User: The target is a DUF6894 family protein from an unclassified Methylobacterium: MSERFYFDLTNGLSTISDEVGVSAIDLDDAIRQAGEALAEMREDNELANDADQWMMIIRNASGKTVRVLPVIPRDPAAAMAS

The starting antibody Fv, numbered sequentially along each chain: VH: EVKLLESGPGLVQPSQTLSLTCTVSGFSLTDYGVSWVRQPPGKGLEWIAAIYLVGVKFYNSALKSRLSINRDTSKSQVFLKMNSLQTEDTAIYFCTRVEFELNVVYWGPGTMVTVSS VL: DIQMTQSPPSLSASLGDKVTITCQASQDIDDDLAWYQQKPGKAPRQLIRYASILSLGTPSRFSGSGSGRDFSFSISNVASEDIASYYCLQDDLKLTFGAGTKLEIK

Folding the sequences together gives this model.
């Protein structure tokens, strides 16, 4: 049994909505697929220069936000401050 | 243990700028969003603004022109600024941790702000 | 934006009564609705999540139902400690509260 999840991108001003979605076994699988998609985009140089200002929103089939992920996986300012 | 604590000026005059701080502990601001919610005396709850991962911000559209939300993740602090204060901005201001799967569960105790000439 | 219409704005009940509060969403939100209790001078406390699931520590006399646009919250066997205001909440990236219902004991 699988569920459908949607991967939107937002910077708070603009949102790029995913209208197709992916099939995943559960939320953990959807998060894994989202991470792979983001890694692929970074590897293929498909990210804009302001990608560190964006987050991915994972929505379930009901449209509820169930997870957010940074597009660039680490905040450099937070890492330097610790 | 997750904690949130609001601090602010108490009494301010109309037309001035409100500055509030939410200090959090027990979690990292790099992992969770924080919202501000206010409640005028005897009235209902009103969402004001939120800040999420990487600093993505959302504002109540009716208040947006007067609001600025920011954070310092290294100090575990979230800041709310509201310009052009009026007496109807008198309220208790709460900060909350946003839980996408569990809704909003963790709240600070709130701080009273009175806008009076 | 989603709008939440909560009714009634106030209720008066006798001890032992059953009371019901409703919320209507301006669009289909499936079961993405929570109910909160707030006593004067305190932060709200979540009682119910996902329309019908009791949050930890919520007495079983509280219940919720509904999906889509129409939601109900009930207190069976109302007790004096239930004097409070009650709010529905729909969250997304923004939060939307109902206007609240003040419960009093006559």
């Amino acid at each position: 049994m699988s569920e459908r999840f949607y991967f939107d991108l937002t910077n708070g001003l603009s949102t790029i909505s995913d209208e197709v979605g992916v099939s995943a076994i559960d939320l953990d699988d959807a998060i894994r697929q989202a991470g792979e998609a983001l890694a692929e985009m970074r590897e293929d140089n498909e990210l804009a220069n302001d990608a560190d200002q964006w987050m991915m929103i994972i929505r379930n089939a009901s449209g509820k936000t169930v997870r957010v992920l940074p597009v660039i996986p680490r905040d450099p300012a937070a890492a330097m401050a610790s | 243990e997750v904690k949130l604590l609001e601090s602010g000026p108490g009494l301010v005059q109309p037309s001035q700028t409100l500055s509030l701080t939410c200090t959090v502990s027990g979690f990292s601001l790099t992992d969770y969003g924080v919202s501000w919610v206010r409640q005028p005396p005897g009235k209902g709850l009103e969402w004001i603004a939120a800040i999420y991962l990487v600093g993505v911000k959302f504002y109540n559209s009716a208040l947006k022109s007067r609001l600025s939300i920011n954070r310092d993740t290294s100090k575990s602090q979230v800041f709310l600024k509201m310009n052009s204060l009026q007496t109807e901005d008198t309220a208790i201001y709460f900060c909350t941790r946003v839980e996408f799967e569990l809704n909003v569960v963790y709240w600070g105790p709130g701080t009273m702000v009175t806008v009076s000439s | 934006d989603i709008q939440m219409t909560q009714s009634p704005p106030s209720l008066s009940a006798s001890l032992g009564d059953k009371v019901t509060i409703t919320c209507q969403a301006s669009q289909d939100i499936d079961d993405d609705l929570a109910w909160y209790q707030q006593k004067p001078g305190k932060a709200p406390r979540q009682l119910i999540r996902y329309a019908s699931i009791l949050s930890l520590g919520t007495p079983s006399r509280f219940s919720g139902s509904g999906s889509g646009r129409d939601f109900s919250f009930s207190i069976s066997n109302v007790a004096s400690e239930d004097i409070a205001s009650y709010y529905c909440l729909q969250d997304d990236l923004k939060l939307t509260f109902g206007a609240g219902t003040k419960l009093e004991i006559k």

All structures and binding effects here are computed, not measured.

For the first round, classify the predicted effect of heavy Leu53Ile on affinity: enhancing, neutral or detrimental?

Advisor: Enhancing, so the swap is kept. In CDR-H2, leucine touches target Val68 and Leu69, while isoleucine also reaches Met55 and Pro70. Branching nearer the backbone seems to suit this hydrophobic patch.

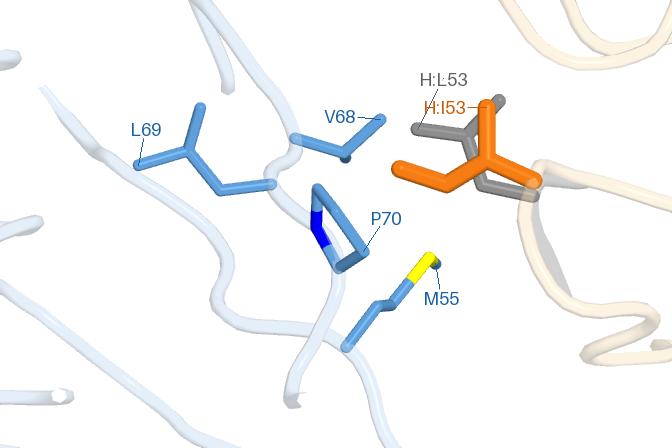
Heavy Leu53Ile, old side chain gray and new orange, with target Met55, Val68, Leu69 and Pro70 in blue. Dashes in these pictures mark polar contacts in a single prediction; a bond that most other predictions lack is treated as absent in the text.

User: Is heavy Phe100Met with light Asp32Trp bad news for predicted binding?

Advisor: Neither good nor bad, so neither is kept. In CDR-H3, methionine adds contact with target Arg67 but loses a backbone hydrogen bond to Lys64. In CDR-L1, tryptophan trades a salt bridge with target Lys64 for packing extending to Thr65 and Val66. These changes may cancel out.

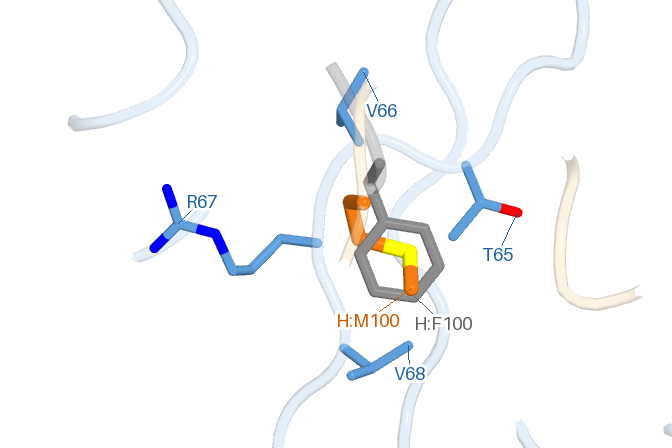
Heavy Phe100Met with target Thr65, Val66, Arg67 and Val68.

User: Predicted gain, loss or no change from heavy Ile53Val with heavy Val54Phe?

Advisor: A large loss. Heavy Ile53 covers the hydrophobic patch and heavy Val54 meets target Pro70, but the variant cannot be placed reliably, leaving the blame unresolved.

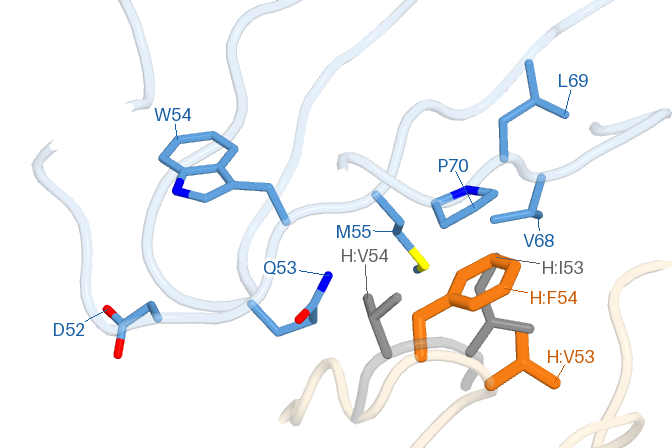
Heavy Ile53Val and Val54Phe with target Asp52 to Met55 and Val68 to Pro70.

User: Is heavy Ile53Leu with light Asp32Asn predicted to improve on the best design so far?

Advisor: No, a large step backward. Leucine retains only target Val68, and neutral asparagine touches target Lys64 without the salt bridge. Undoing the first swap probably explains part of the drop.

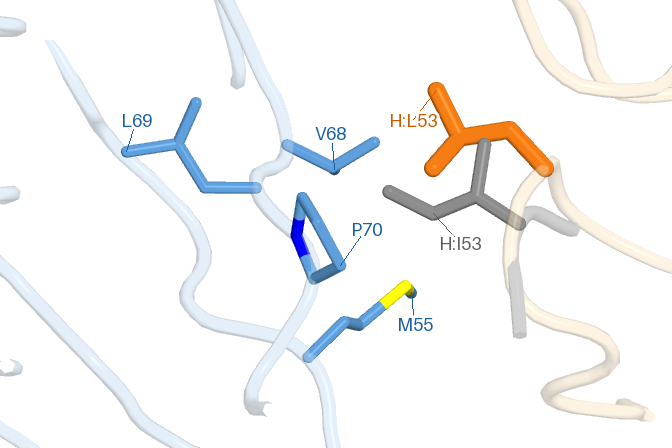
Heavy Ile53Leu with target Met55, Val68, Leu69 and Pro70.

User: Is heavy Tyr52Ser expected to reinforce the interaction?

Advisor: No, to undermine it severely. This CDR-H2 tyrosine rests against target Met55, which little serine probably cannot cover, though the variant has no dependable pose to show it.

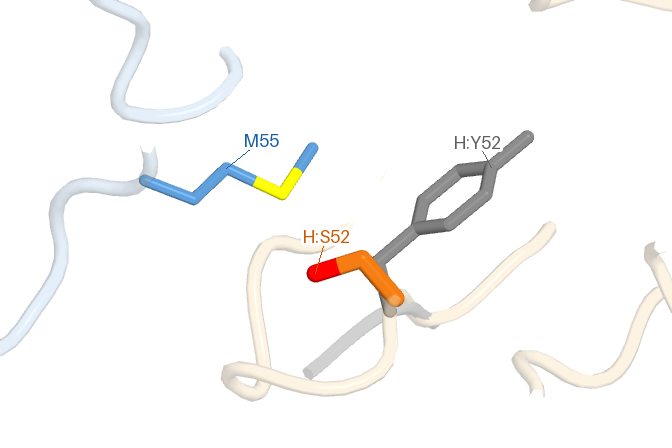
Heavy Tyr52Ser, laid onto the earlier design's pose, with target Met55.

User: Statement: heavy Thr30Asp with light Asp91Ala would impair modelled recognition. True?

Advisor: Not true; it improves, and both swaps are kept. In CDR-H1, aspartate forms a salt bridge with target Arg74, where threonine has no lasting contact. In CDR-L3, alanine gives up a bridge to target Lys64, which also switches from light Asp32 to light Asp31. The new charge pair may help, as may less crowding of acids, but neither swap is tested alone.

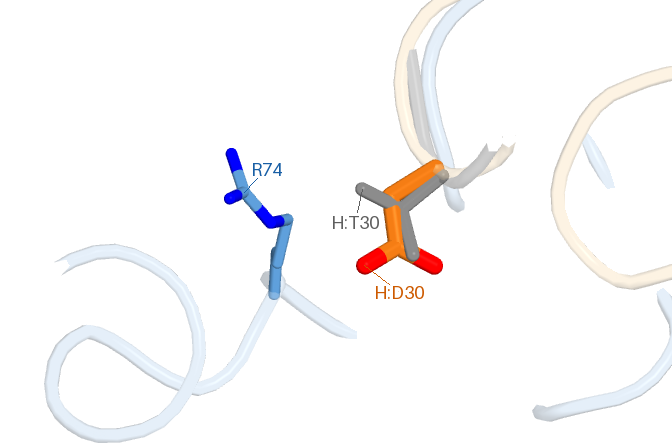
Heavy Thr30Asp with target Arg74, the old binder laid onto the new pose.

User: Classify heavy Tyr32Phe with heavy Asn103His for predicted affinity: enhancing, neutral or detrimental?

Advisor: Neutral, so both are dropped. Neither position, in CDR-H1 and CDR-H3 respectively, holds the target before or after. Heavy Phe100 loses its packing, while heavy Leu102 picks up target Thr65.

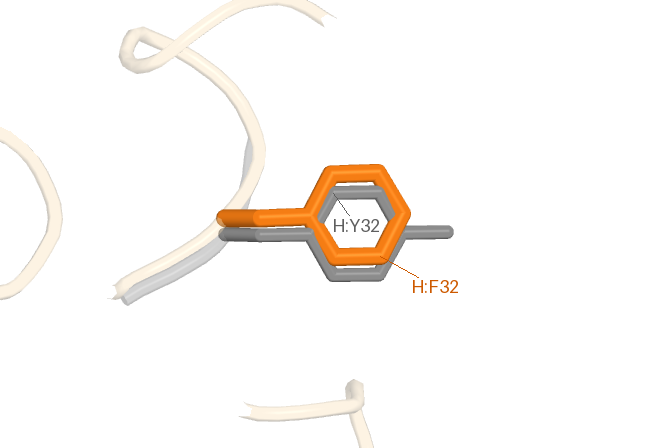
Heavy Tyr32Phe, with no target residue near enough to draw.

User: Is heavy Asp30Asn with light Asp31Glu bad news for computed binding?

Advisor: Neither good nor bad, and neither stays. Asparagine touches target Arg74 without a salt bridge. Glutamate lets go of target Lys64, but light Asp32 takes over that bridge, perhaps compensating.

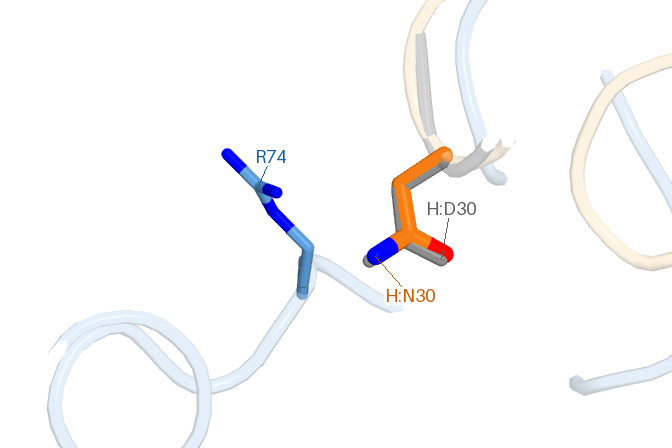
Heavy Asp30Asn with target Arg74.

User: Predicted gain, loss or no change from heavy Lys57Thr?

Advisor: No change, so lysine stays. Either residue only grazes target Gly12, and neighbouring heavy Phe58 loses its contact with that glycine at no evident cost.

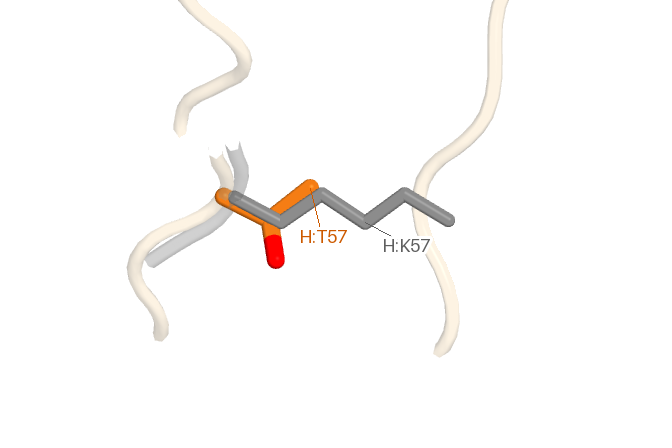
Heavy Lys57Thr, with no target residue close enough to show.

User: Is light Asp31Phe predicted to improve on the best design so far?

Advisor: No, roughly equal, and it is not kept. Phenylalanine loses the bridge to target Lys64 and finds no partner. Light Asp32 bridges that lysine instead and light Ala91 adds a backbone hydrogen bond to it, which may fill the gap.

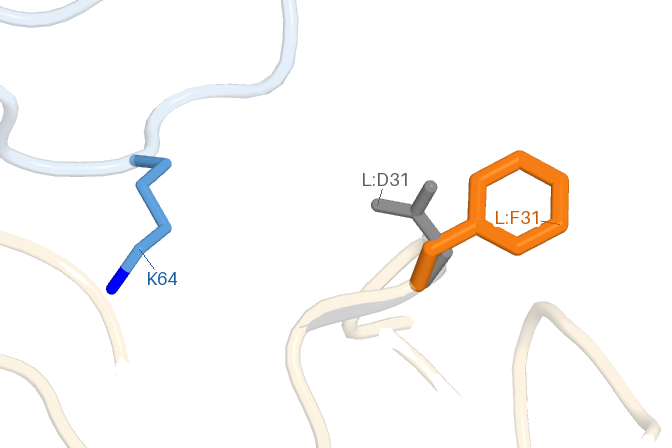
Light Asp31Phe with target Lys64.

User: Is heavy Ile53Leu with light Asp31Gln expected to reinforce the interaction?

Advisor: No, to undermine it. Leucine loses target Met55 and Pro70, glutamine drops the bridge to target Lys64, and heavy Phe100 loses its packing. Since light position 31 tolerates other swaps, leucine is the likelier cause.

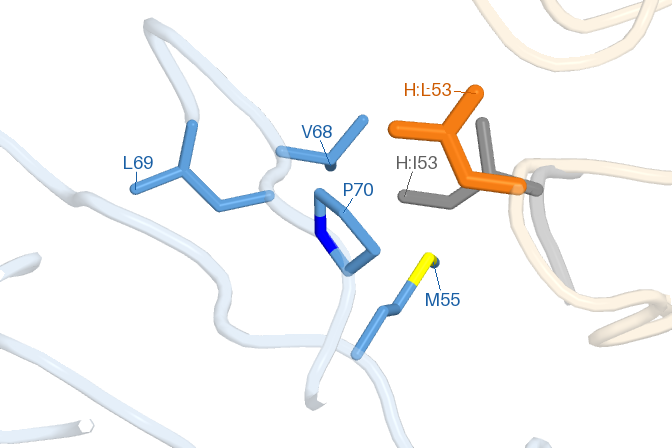
Heavy Ile53Leu beside target Met55, Val68, Leu69 and Pro70.

User: Statement: heavy Ile53Trp with light Asp30Asn would impair modelled recognition. True?

Advisor: True, and severely. No trustworthy pose emerges. Tryptophan may be too bulky for isoleucine's place, but light Asp30 hydrogen-bonds to target Ser62, so its replacement could also matter.

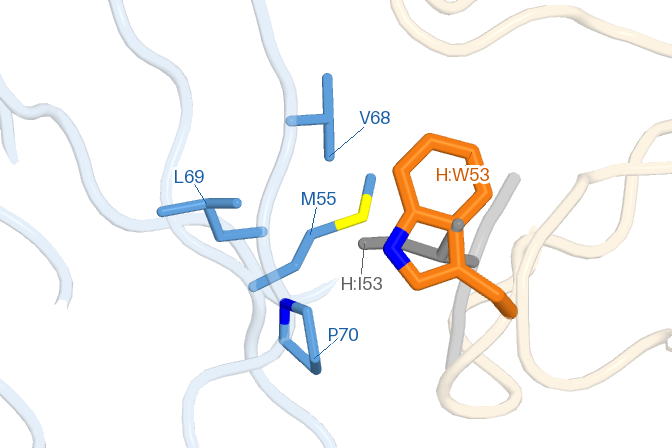
Heavy Ile53Trp with target Met55, Val68, Leu69 and Pro70.

User: Classify light Ile53Thr for predicted affinity: enhancing, neutral or detrimental?

Advisor: Neutral, and it is left out. This CDR-L2 position has no stable target contact either way, although light Tyr50 slips off target Lys64.

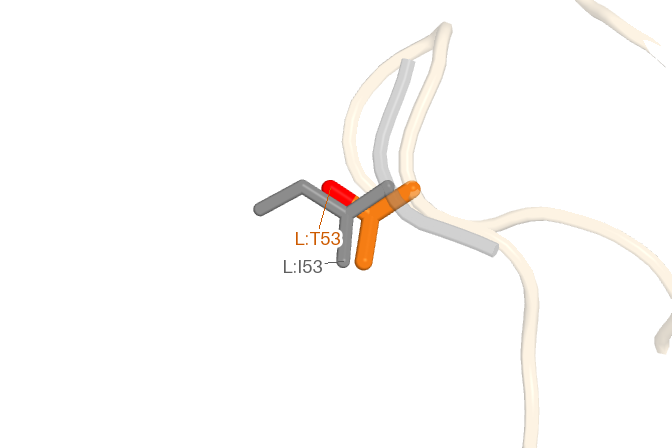
Light Ile53Thr, with no target residue near enough to draw.

User: Is heavy Val56Met with heavy Phe58Leu bad news for predicted binding?

Advisor: Yes, very bad. In CDR-H2, methionine keeps valine's contacts with target Asn11 and Met55 and adds Thr10 and Gly12. However, leucine only brushes target Gly12, where phenylalanine packs, and light Leu93 loses target Ile57. The pair may disturb the fit despite methionine's wider reach.

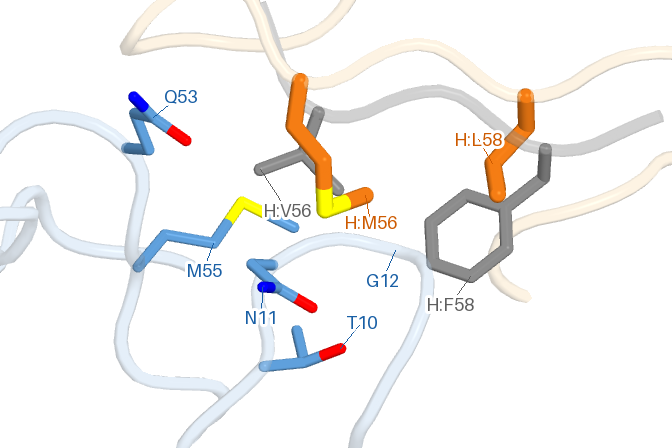
Heavy Val56Met and Phe58Leu with target Thr10, Asn11, Gly12, Gln53 and Met55.

User: Predicted gain, loss or no change from heavy Phe58Thr with light Tyr50Gln?

Advisor: Loss. The aromatic rings lie against target Gly12 and Lys64 respectively, and their polar replacements hold neither. Heavy Phe100 also loses its packing. Each contact disappears harmlessly in other rounds, so the cost may be cumulative.

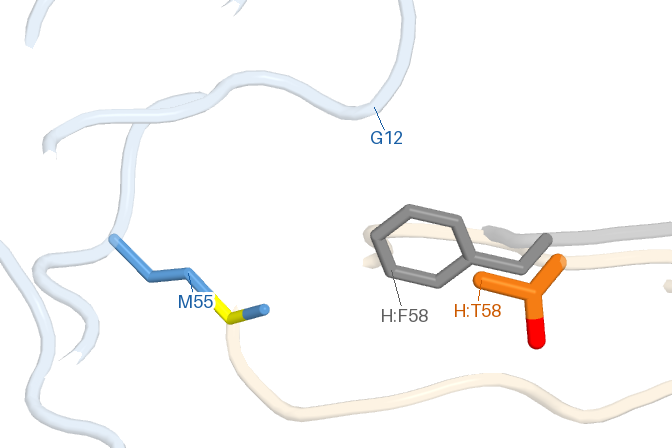
Heavy Phe58Thr with target Gly12 and Met55.

User: Is heavy Asp30Tyr with heavy Ile53Ala predicted to improve on the best design so far?

Advisor: No, a large step backward. Tyrosine touches target Arg74 but cannot pair with its charge, and alanine leaves the hydrophobic patch, which heavy Val54 partly takes up. Losing that bridge is tolerated with heavy Asp30Asn, so alanine is the stronger suspect.

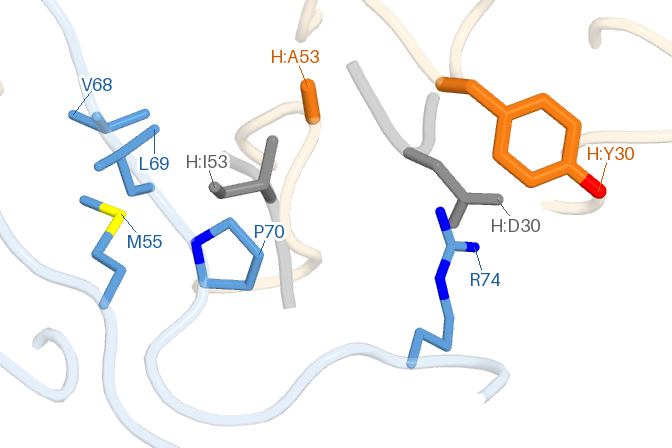
Heavy Asp30Tyr and Ile53Ala with target Met55, Val68, Leu69, Pro70 and Arg74.

User: Is light Ala51Thr expected to reinforce the interaction?

Advisor: No, to leave it as is, so alanine stays. Neither residue at this CDR-L2 position engages the target consistently.

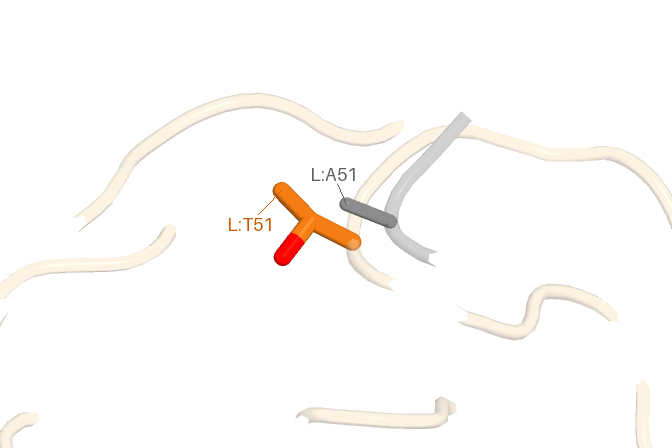
Light Ala51Thr, with no target residue close enough to show.

User: Statement: heavy Tyr32Phe with heavy Val104Thr would impair modelled recognition. True?

Advisor: Not true; it improves, and both are kept. Neither position holds the target before or after, so the effect looks indirect, perhaps through reshaping CDR-H3. Heavy Glu101 gains a salt bridge with target Arg67 and contact with Leu27, and heavy Phe58 reaches target Met55. Meanwhile, heavy Phe100 loses target Val68, and light Asp31 its bridge to target Lys64. Neither swap can be credited alone.

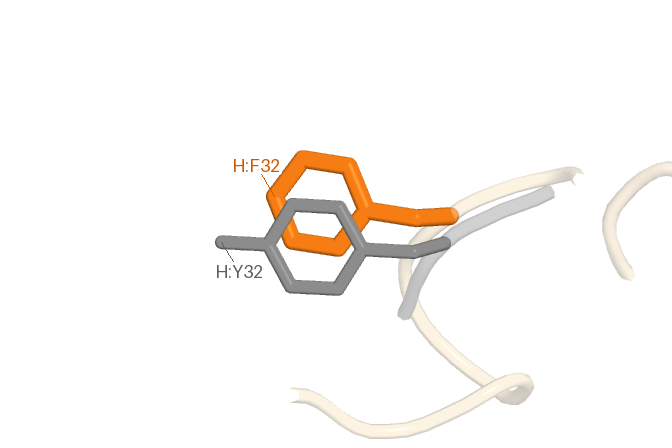
Heavy Tyr32Phe, with no target residue within drawing range.

User: Which design is best overall?

Advisor: The one carrying heavy Thr30Asp, Tyr32Phe, Leu53Ile and Val104Thr with light Asp91Ala, predicted to bind far better than the start: VH: EVKLLESGPGLVQPSQTLSLTCTVSGFSLDDFGVSWVRQPPGKGLEWIAAIYIVGVKFYNSALKSRLSINRDTSKSQVFLKMNSLQTEDTAIYFCTRVEFELNTVYWGPGTMVTVSS VL: DIQMTQSPPSLSASLGDKVTITCQASQDIDDDLAWYQQKPGKAPRQLIRYASILSLGTPSRFSGSGSGRDFSFSISNVASEDIASYYCLQADLKLTFGAGTKLEIK

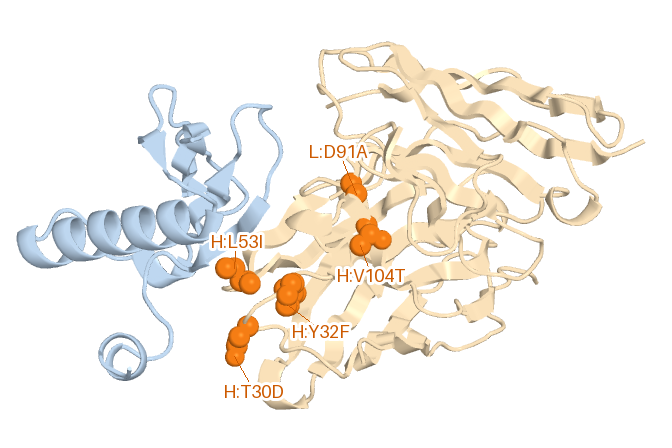
The final complex, target pale blue and binder pale orange, with side chains changed from the start as orange spheres.

User: What does this target want from a binder?

Advisor: The predictions favor a closely fitted hydrophobic CDR-H2. The clearest preferences are isoleucine at heavy 53, against target Met55, Val68, Leu69 and Pro70, and tyrosine over serine at heavy 52. Paired swaps also suggest keeping compact valines at heavy 54 and 56 and an aromatic ring at heavy 58.

Around that core, they favor acids facing the target's basic residues: heavy Asp30 and Asp31 at Arg74, with heavy Asp31 making the final salt bridge, heavy Glu101 at Arg67, and light Asp32 at Lys64, although individual bridges appear replaceable. Heavy Phe100 and light Leu93 add packing around target Thr65, while light Asp30 and Asp92 hydrogen-bond to target Ser62 and Thr65 respectively.

The predictions argue against shrinking, enlarging or rebranching heavy Ile53, and against combinations that lengthen the nearby valines or strip CDR-H2 of its aromatic rings.